Engineer: This site mixes exposed strand backbone, an arginine and several aromatic rings with a greasy patch beside a helix, so a binder has both polar and nonpolar chemistry to satisfy. The target is a PqqD family chaperone of lasso peptide biosynthesis from Nocardia, and the binder is a nanobody.

Target sequence: MDTTTPRPGLSFVRTEYGGVVLDLKQGEYWRLNPVGAEVFASLLAGDAADPVAAVLDRFDVDAVTAQRDVAELVSHLRAVGLVPS

Starting nanobody: QVQLQESGGGLVQPGSSLRLSCAASGFTFSDYYMHWVRQAPGKGPEWVSIIDNIEGFTNYATSVKGRFSISRDNPSKTLYLQMNSLRPEDSAVYYCARGKPGALTPMNGLDYDYRGQGTQVTVSS

A model of the two together, with the target as the first chain:
């Protein structure tokens, strides 16, 4: 299994601002900003290529910034248990 | 250097209202989500409410929803909690707490890095 794939038991809902992730197992929930929602959606697709490419396609940011922001978000998702370590 | 100072607590009768204030200093207040957390004697901390720094998104614990209202004034670096229809079970020390900025934010958790000294709210007949 890809180490960046979100774990089972999560629901993801897009919102006007970005998105919400519900952790059904723990009864917790999280808000994602617009960039975060695109990254998380890309990670859910599993075999969809590249969350960095998804950010670059949808937002006006340079590649270095996108790479750093995606890496930070993935690290945070792992730290709180939404992506397996 | 991060400082959070709560005020506005007191002893009130059930059904009363109180407005808590939290003065913030030592950081860029407008960059941070803010929380209210409370702790009754002999209990662990209970999350009460969150307000974001971007769109004014708010959320509340089920026990206070419809009665409490969180707000903020970024120019004055002040966080507020309006508490209406107070009940004895609302008695606690209330703390304001600084949440972390970022792409991922907990909407109902105790994920903050600083809190103040607290202000006592006692609801008693």
């Amino acid at each position: 299994m890809d180490t960046t794939t979100p774990r089972p038991g999560l629901s993801f809902v897009r919102t006007e601002y970005g998105g919400v992730v519900l952790d059904l197992k723990q009864g917790e929930y999280w808000r994602l900003n617009p960039v975060g929602a695109e990254v998380f959606a890309s990670l859910l697709a599993g075999d969809a290529a590249d969350p960095v490419a998804a950010v670059l396609d949808r937002f006006d940011v340079d590649a270095v910034t996108a790479q750093r922001d995606v890496a930070e978000l993935v690290s945070h998702l792992r730290a709180v248990g939404l992506v397996p370590s | 250097q991060v400082q959070l100072q709560e005020s506005g607590g007191g002893l009130v009768q059930p059904g009363s209202s109180l407005r808590l204030s939290c003065a913030a200093s030592g950081f860029t207040f407008s960059d941070y989500y803010m929380h209210w957390v409370r702790q009754a004697p002999g209990k662990g901390p209970e999350w009460v409410s969150i307000i974001d720094n971007i769109e004014g998104f708010t959320n509340y614990a089920t026990s206070v929803k419809g009665r409490f209202s969180i707000s903020r004034d970024n120019p004055s670096k002040t966080l507020y909690l309006q508490m209406n229809s107070l009940r004895p079970e609302d008695s606690a020390v209330y703390y304001c707490a600084r949440g972390k900025p970022g792409a991922l934010t907990p909407m109902n958790g105790l994920d903050y890095d600083y809190r103040g000294q607290g202000t006592q709210v006692t609801v008693s007949s």

Analyst: Every binding effect here is judged from predicted complex structures and their computed interface quality, with nothing measured. Numbering runs sequentially along each chain, without an antibody scheme. Each variant is compared with the reference, the best design so far.

Engineer: What does N108G do in the binder's CDR3?

Analyst: The predicted effect is negative. Glycine removes an amide side chain and frees the backbone, but neither design has a reliable placement on the target, so contacts cannot explain the result.

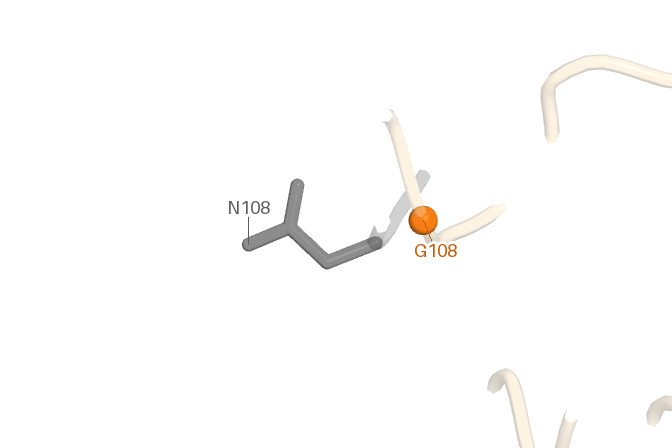
N108G, with no target residue near enough to draw; close-ups show the old side chain gray, the new one orange and target residues blue. Only one of the repeated predictions is pictured each time, with dashes for its possible hydrogen bonds; the text goes by what most predictions agree on, which may be fewer bonds.

Engineer: And N108W, a large ring at the same position?

Analyst: It comes out behind in the prediction. The docking stays uncertain, so neither shrinking nor enlarging this side chain settles it.

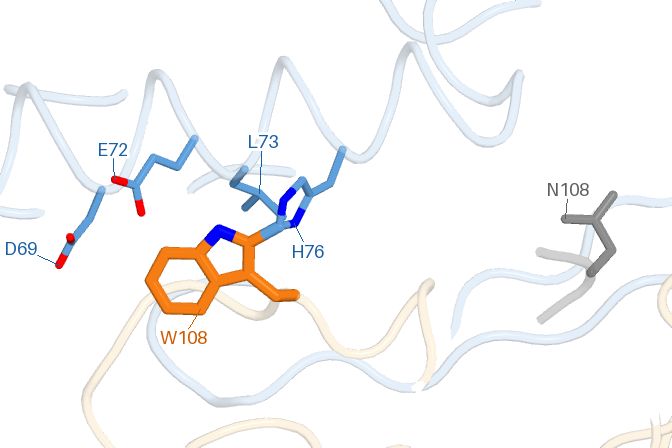
N108W with target Asp69, Glu72, Leu73 and His76.

Engineer: What about L104F, also in CDR3?

Analyst: That swap is predicted to be damaging. An aromatic ring replaces a branched aliphatic chain, again with no trustworthy pose to interpret. The starting design remains the reference.

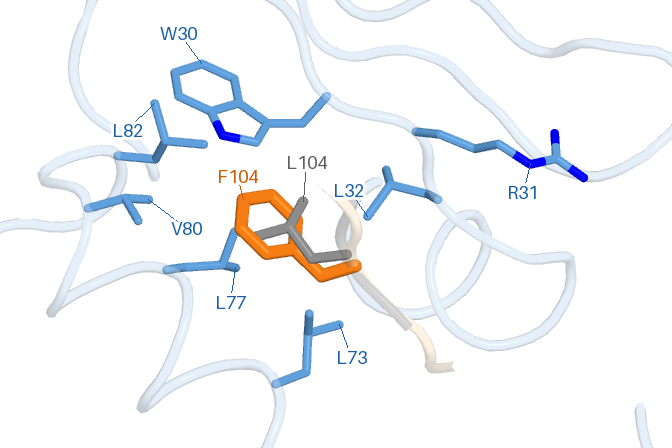
L104F with target residues including Trp30, Leu32, Leu77 and Leu82.

Engineer: How does I54V in CDR2 fare?

Analyst: It comes out far ahead in the prediction and becomes the reference. The complex now has a credible pose, with binder Val54 resting against Tyr17 in a target loop. Valine is one carbon smaller and may fit more easily beside that ring, though this contact alone hardly explains so large a gain.

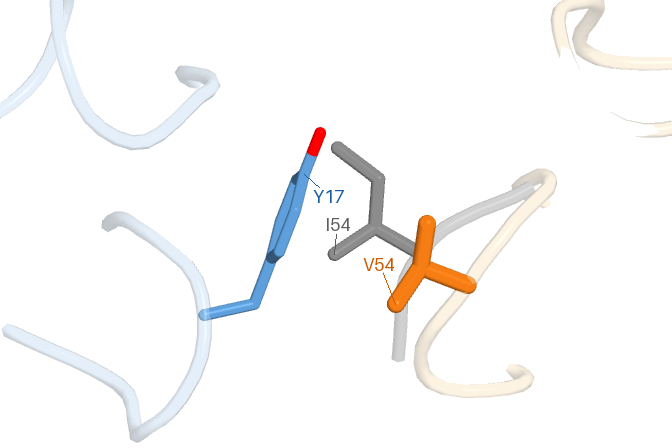
I54V with target Tyr17.

Engineer: With Val54 carried forward, what does F57H in CDR2 do?

Analyst: Its predicted effect is strongly negative. Binder Phe57 lies against target Thr15, Val20 and Arg31, whereas histidine leaves the docking unresolved. A more polar ring may suit that partly nonpolar surface poorly.

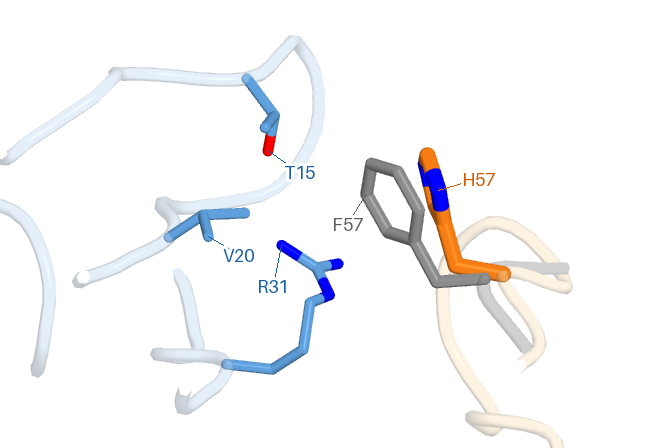
F57H with target Thr15, Val20 and Arg31.

Engineer: And D52P in the same loop?

Analyst: It is predicted to be severely damaging. Binder Asp52 forms a salt bridge with target Arg31, and with proline no dependable pose remains. Losing the charge is a likely cause, though proline also restricts the backbone.

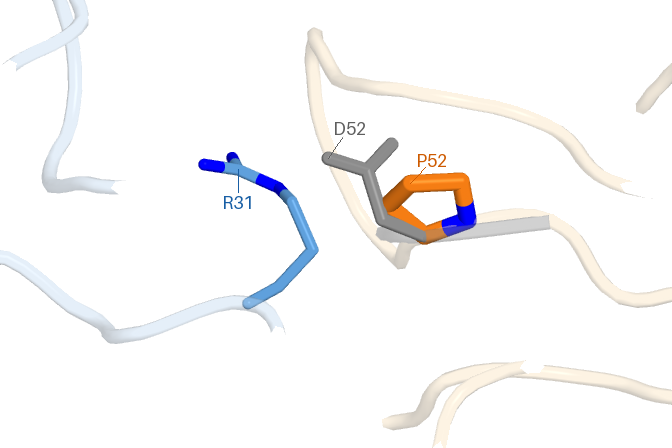
D52P with target Arg31.

Engineer: What happens with F57I?

Analyst: This swap is predicted to be advantageous and joins Val54 in the reference. Where the ring met target Thr15, Val20 and Arg31, isoleucine only grazes Tyr29 and Arg31, so the contacts do not explain the gain. Taken with histidine, it suggests that nonpolar character matters more here than a ring.

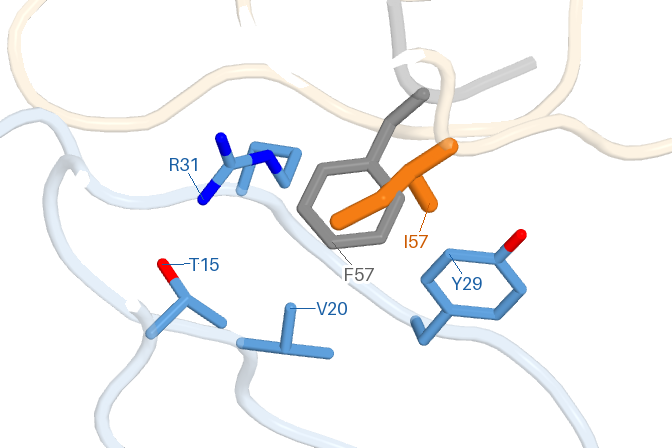
F57I with target Thr15, Val20, Tyr29 and Arg31.

Engineer: How about A103W in CDR3?

Analyst: The variant falls behind in the prediction. Binder Ala103 makes a backbone-to-backbone hydrogen bond with target Asn33 and touches Leu73. Tryptophan keeps both and also reaches target Asp69 and Glu72. A bulky ring beside those acids may cost more than the added contact returns.

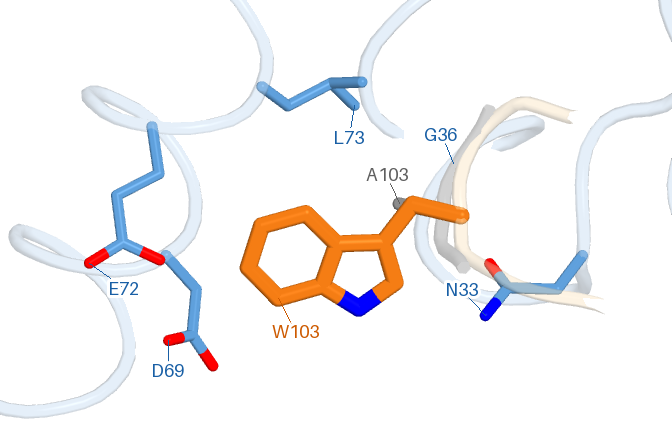
A103W with target Asn33, Gly36, Asp69, Glu72 and Leu73.

Engineer: What does T58V do in CDR2?

Analyst: It is predicted to be tolerated, with essentially no change, so the reference keeps Thr58. Threonine brushes target Tyr29, while valine hydrogen-bonds to it through the binder backbone. The side chains are similar in shape, and the hydroxyl appears to matter little.

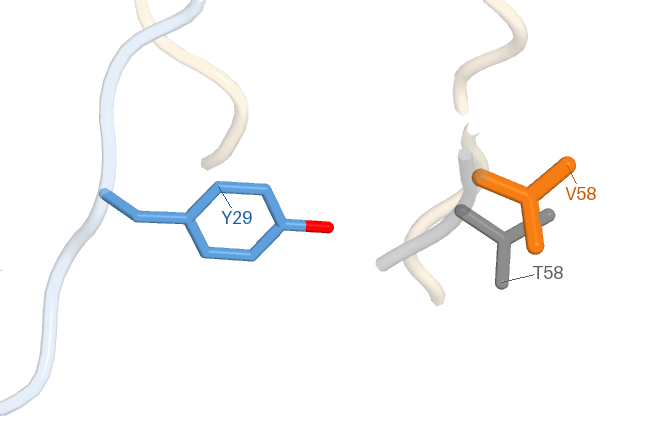
T58V with target Tyr29.

Engineer: And D52G?

Analyst: The predicted effect is strongly negative. The salt bridge to target Arg31 goes, along with any reliable pose. Since flexible glycine and rigid proline fare alike, the missing carboxylate is the simplest shared explanation.

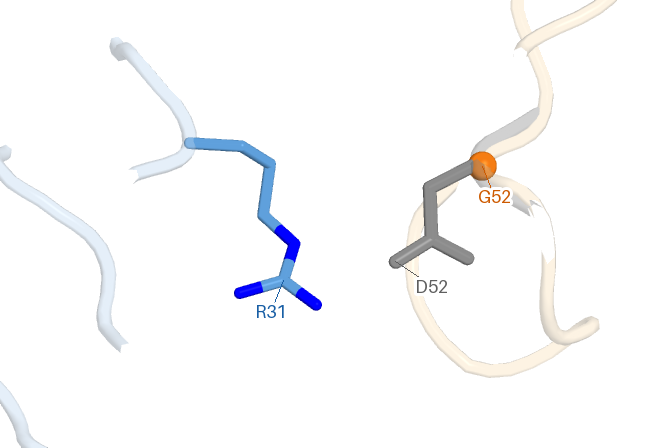
D52G with target Arg31.

Engineer: What does N108G do on the current reference?

Analyst: It lands far behind in the prediction. Binder Asn108 only skims target Glu28 and Tyr29, yet glycine leaves the placement uncertain. Such light contacts do not account for that; extra flexibility may unsettle CDR3.

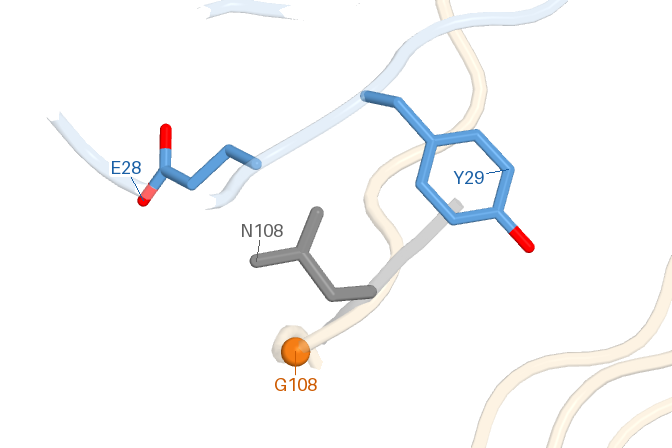
N108G with target Glu28 and Tyr29.

Engineer: How does L104Y fare?

Analyst: Tyrosine is predicted to be highly damaging. Binder Leu104 nestles among target Trp30, Leu32, His76, Leu77 and Leu82, a largely hydrophobic pocket between strand and helix. The variant has no convincing pose, perhaps because its ring is too large, which would also fit the earlier phenylalanine result.

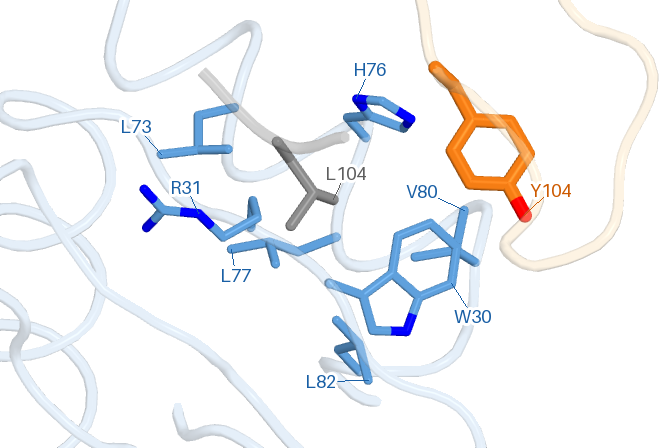
L104Y with target residues including Trp30, His76, Leu77 and Leu82.

Engineer: And next door, T105E?

Analyst: The predicted effect is sharply negative. Binder Thr105 pairs its backbone with that of target Arg31, and glutamate leaves no dependable docking. An acid near arginine is not automatically helpful: threonine's beta-branching favors an extended backbone, which may matter more here.

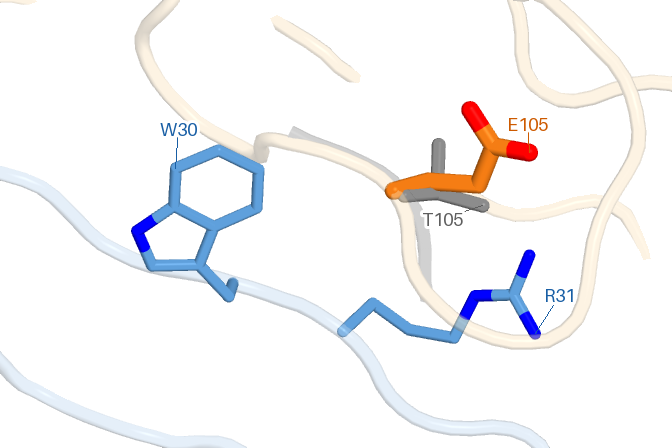
T105E with target Trp30 and Arg31.

Engineer: What about L104D?

Analyst: It comes out far behind in the prediction. Leucine's fit in the target pocket gives way to an unresolved complex. Aspartate is similar in size, but burying its charge among nonpolar residues would be costly. All three replacements point toward a moderately sized aliphatic side chain.

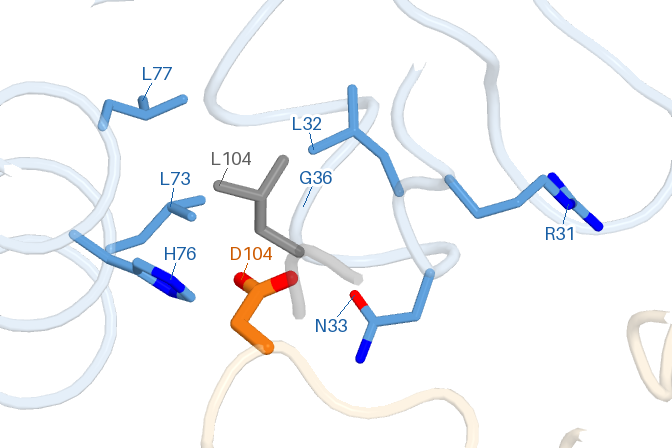
L104D with target residues including Leu32, Leu73, His76 and Leu77.

Engineer: What does T105F do?

Analyst: It is predicted to be very damaging. The backbone bond to target Arg31 survives and the ring adds contact with that residue, so the contacts offer no explanation. Like glutamate, phenylalanine lacks threonine's compact, branched shape, which the loop may need.

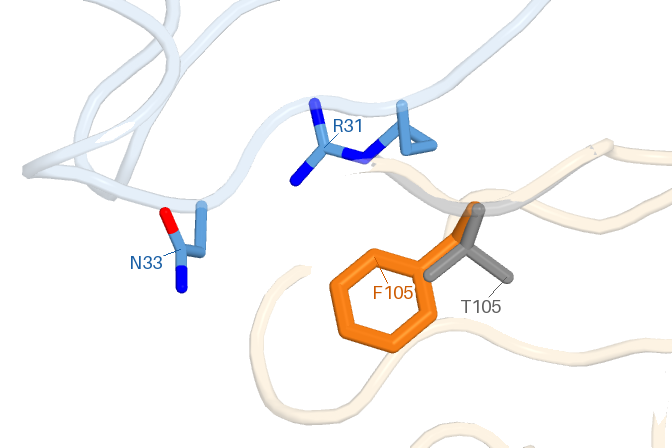
T105F with target Arg31 and Asn33.

Engineer: In CDR1, how does Y33F fare?

Analyst: The predicted effect is positive, and Phe33 joins Val54 and Ile57 in the reference. Both rings lie against target Arg31, so the contacts do not distinguish them. Removing the hydroxyl may spare a polar group an awkward burial while preserving the aromatic surface.

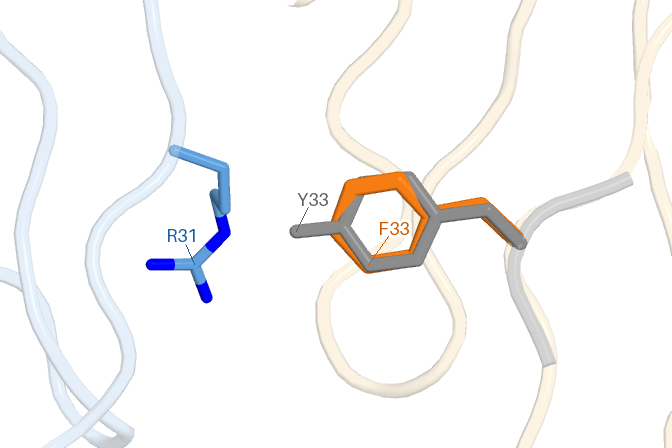
Y33F with target Arg31.

Engineer: And N59F in CDR2?

Analyst: That variant drops far behind in the prediction. Both side chains touch target Tyr29. Elsewhere, binder Glu55 gains packing with target Thr15, binder Met107 meets target Val20, and binder Asn108 hydrogen-bonds to the backbone of target Gly27. Binder Ile57, however, loses the packing it now has with target Arg31. The larger ring may shift the interface into a poorer arrangement despite the new contacts.

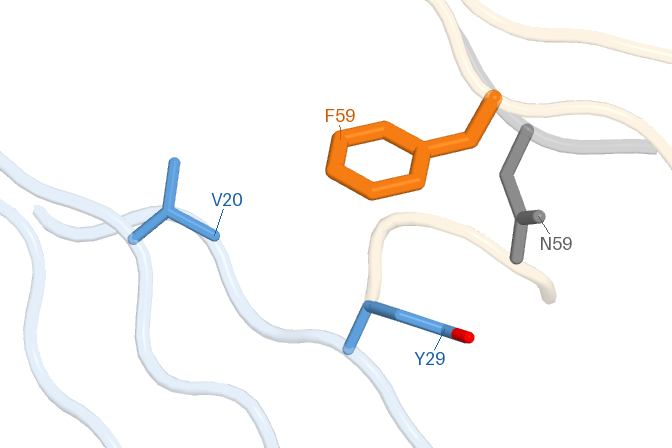
N59F with target Val20 and Tyr29.

Engineer: What happens with E55S, in the same loop?

Analyst: Serine is predicted to be severely damaging. Binder Glu55 hydrogen-bonds to target Thr15 and the backbone of Glu16 and Tyr17, rests against those last two, and forms a salt bridge with Arg31. Serine merely grazes Thr15, Tyr17 and Arg31, while binder Ile57 trades target Arg31 for Tyr29. Glutamate's reach and charge seem necessary to link the target's loop and strand.

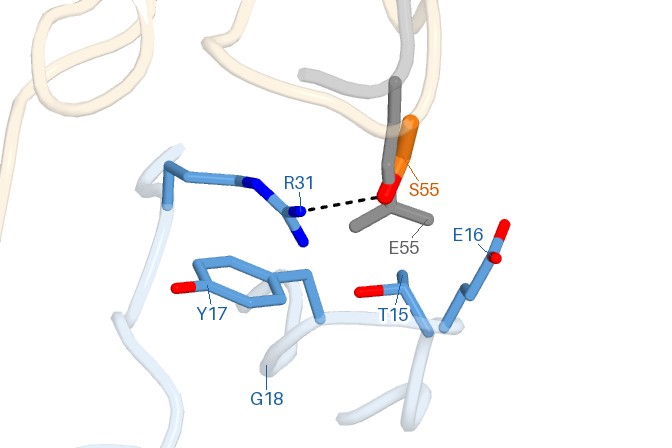
E55S with target Thr15, Glu16, Tyr17, Gly18 and Arg31.

Engineer: How about G102P in CDR3?

Analyst: Its predicted effect is strongly negative. Binder Gly102 makes only glancing contact with target Asn33, yet proline leaves no reliable pose. The loop may require backbone angles that proline cannot adopt.

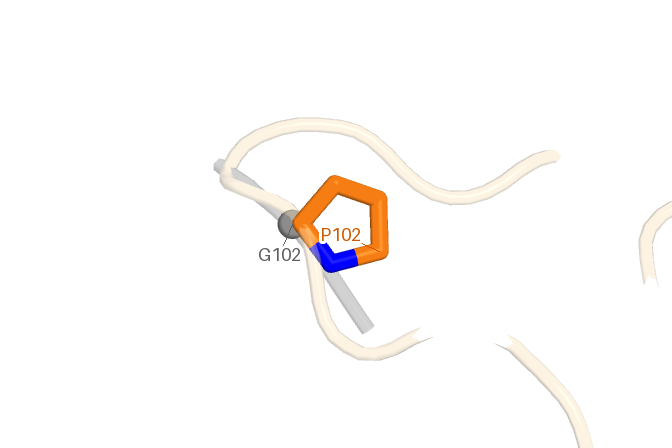
G102P, with no target residue near enough to draw.

Engineer: Which design is best overall?

Analyst: The one carrying Y33F, I54V and F57I. It comes out far ahead of the start in the prediction, with a confidently modelled interface.

Its sequence: QVQLQESGGGLVQPGSSLRLSCAASGFTFSDYFMHWVRQAPGKGPEWVSIIDNVEGITNYATSVKGRFSISRDNPSKTLYLQMNSLRPEDSAVYYCARGKPGALTPMNGLDYDYRGQGTQVTVSS

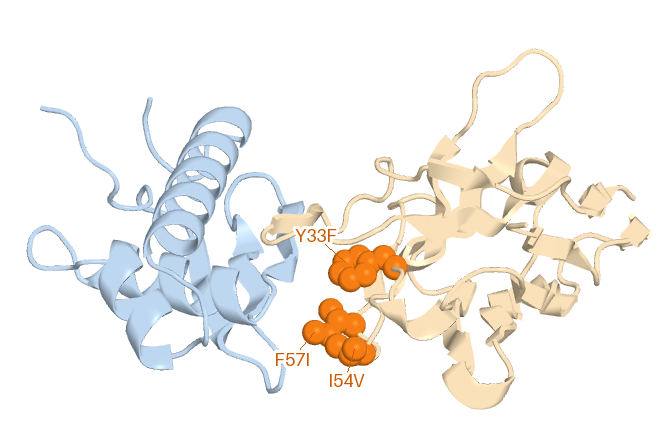
The whole final complex, with the target pale blue, the binder pale orange and the side chains that differ from the start as orange spheres.

Engineer: So what does this target want from a binder?

Analyst: The predictions favor surrounding target Arg31 with acids at binder positions 52 and 55, a phenyl ring at 33 and an aliphatic side chain at 57. Glu55 also ties into the target loop, whose Tyr17 suits the binder's small Val54. Binder Thr58 and Asn59 meet target Tyr29, the former through a backbone hydrogen bond in the final model.

In CDR3, they favor backbone pairing of binder Ala103, Thr105 and Met107 with target Asn33, Arg31 and Tyr29, respectively. Binder Leu104 fills the hydrophobic pocket, while Pro106 and Met107 lie against target Trp30, though no swap tests those two.

The predictions disfavor removing either acid, putting histidine at 57, adding large rings at 59 or 103, and placing rings or negative charge at 104 or 105. They also favor keeping Gly102 and Asn108, which make little contact but may shape the loop.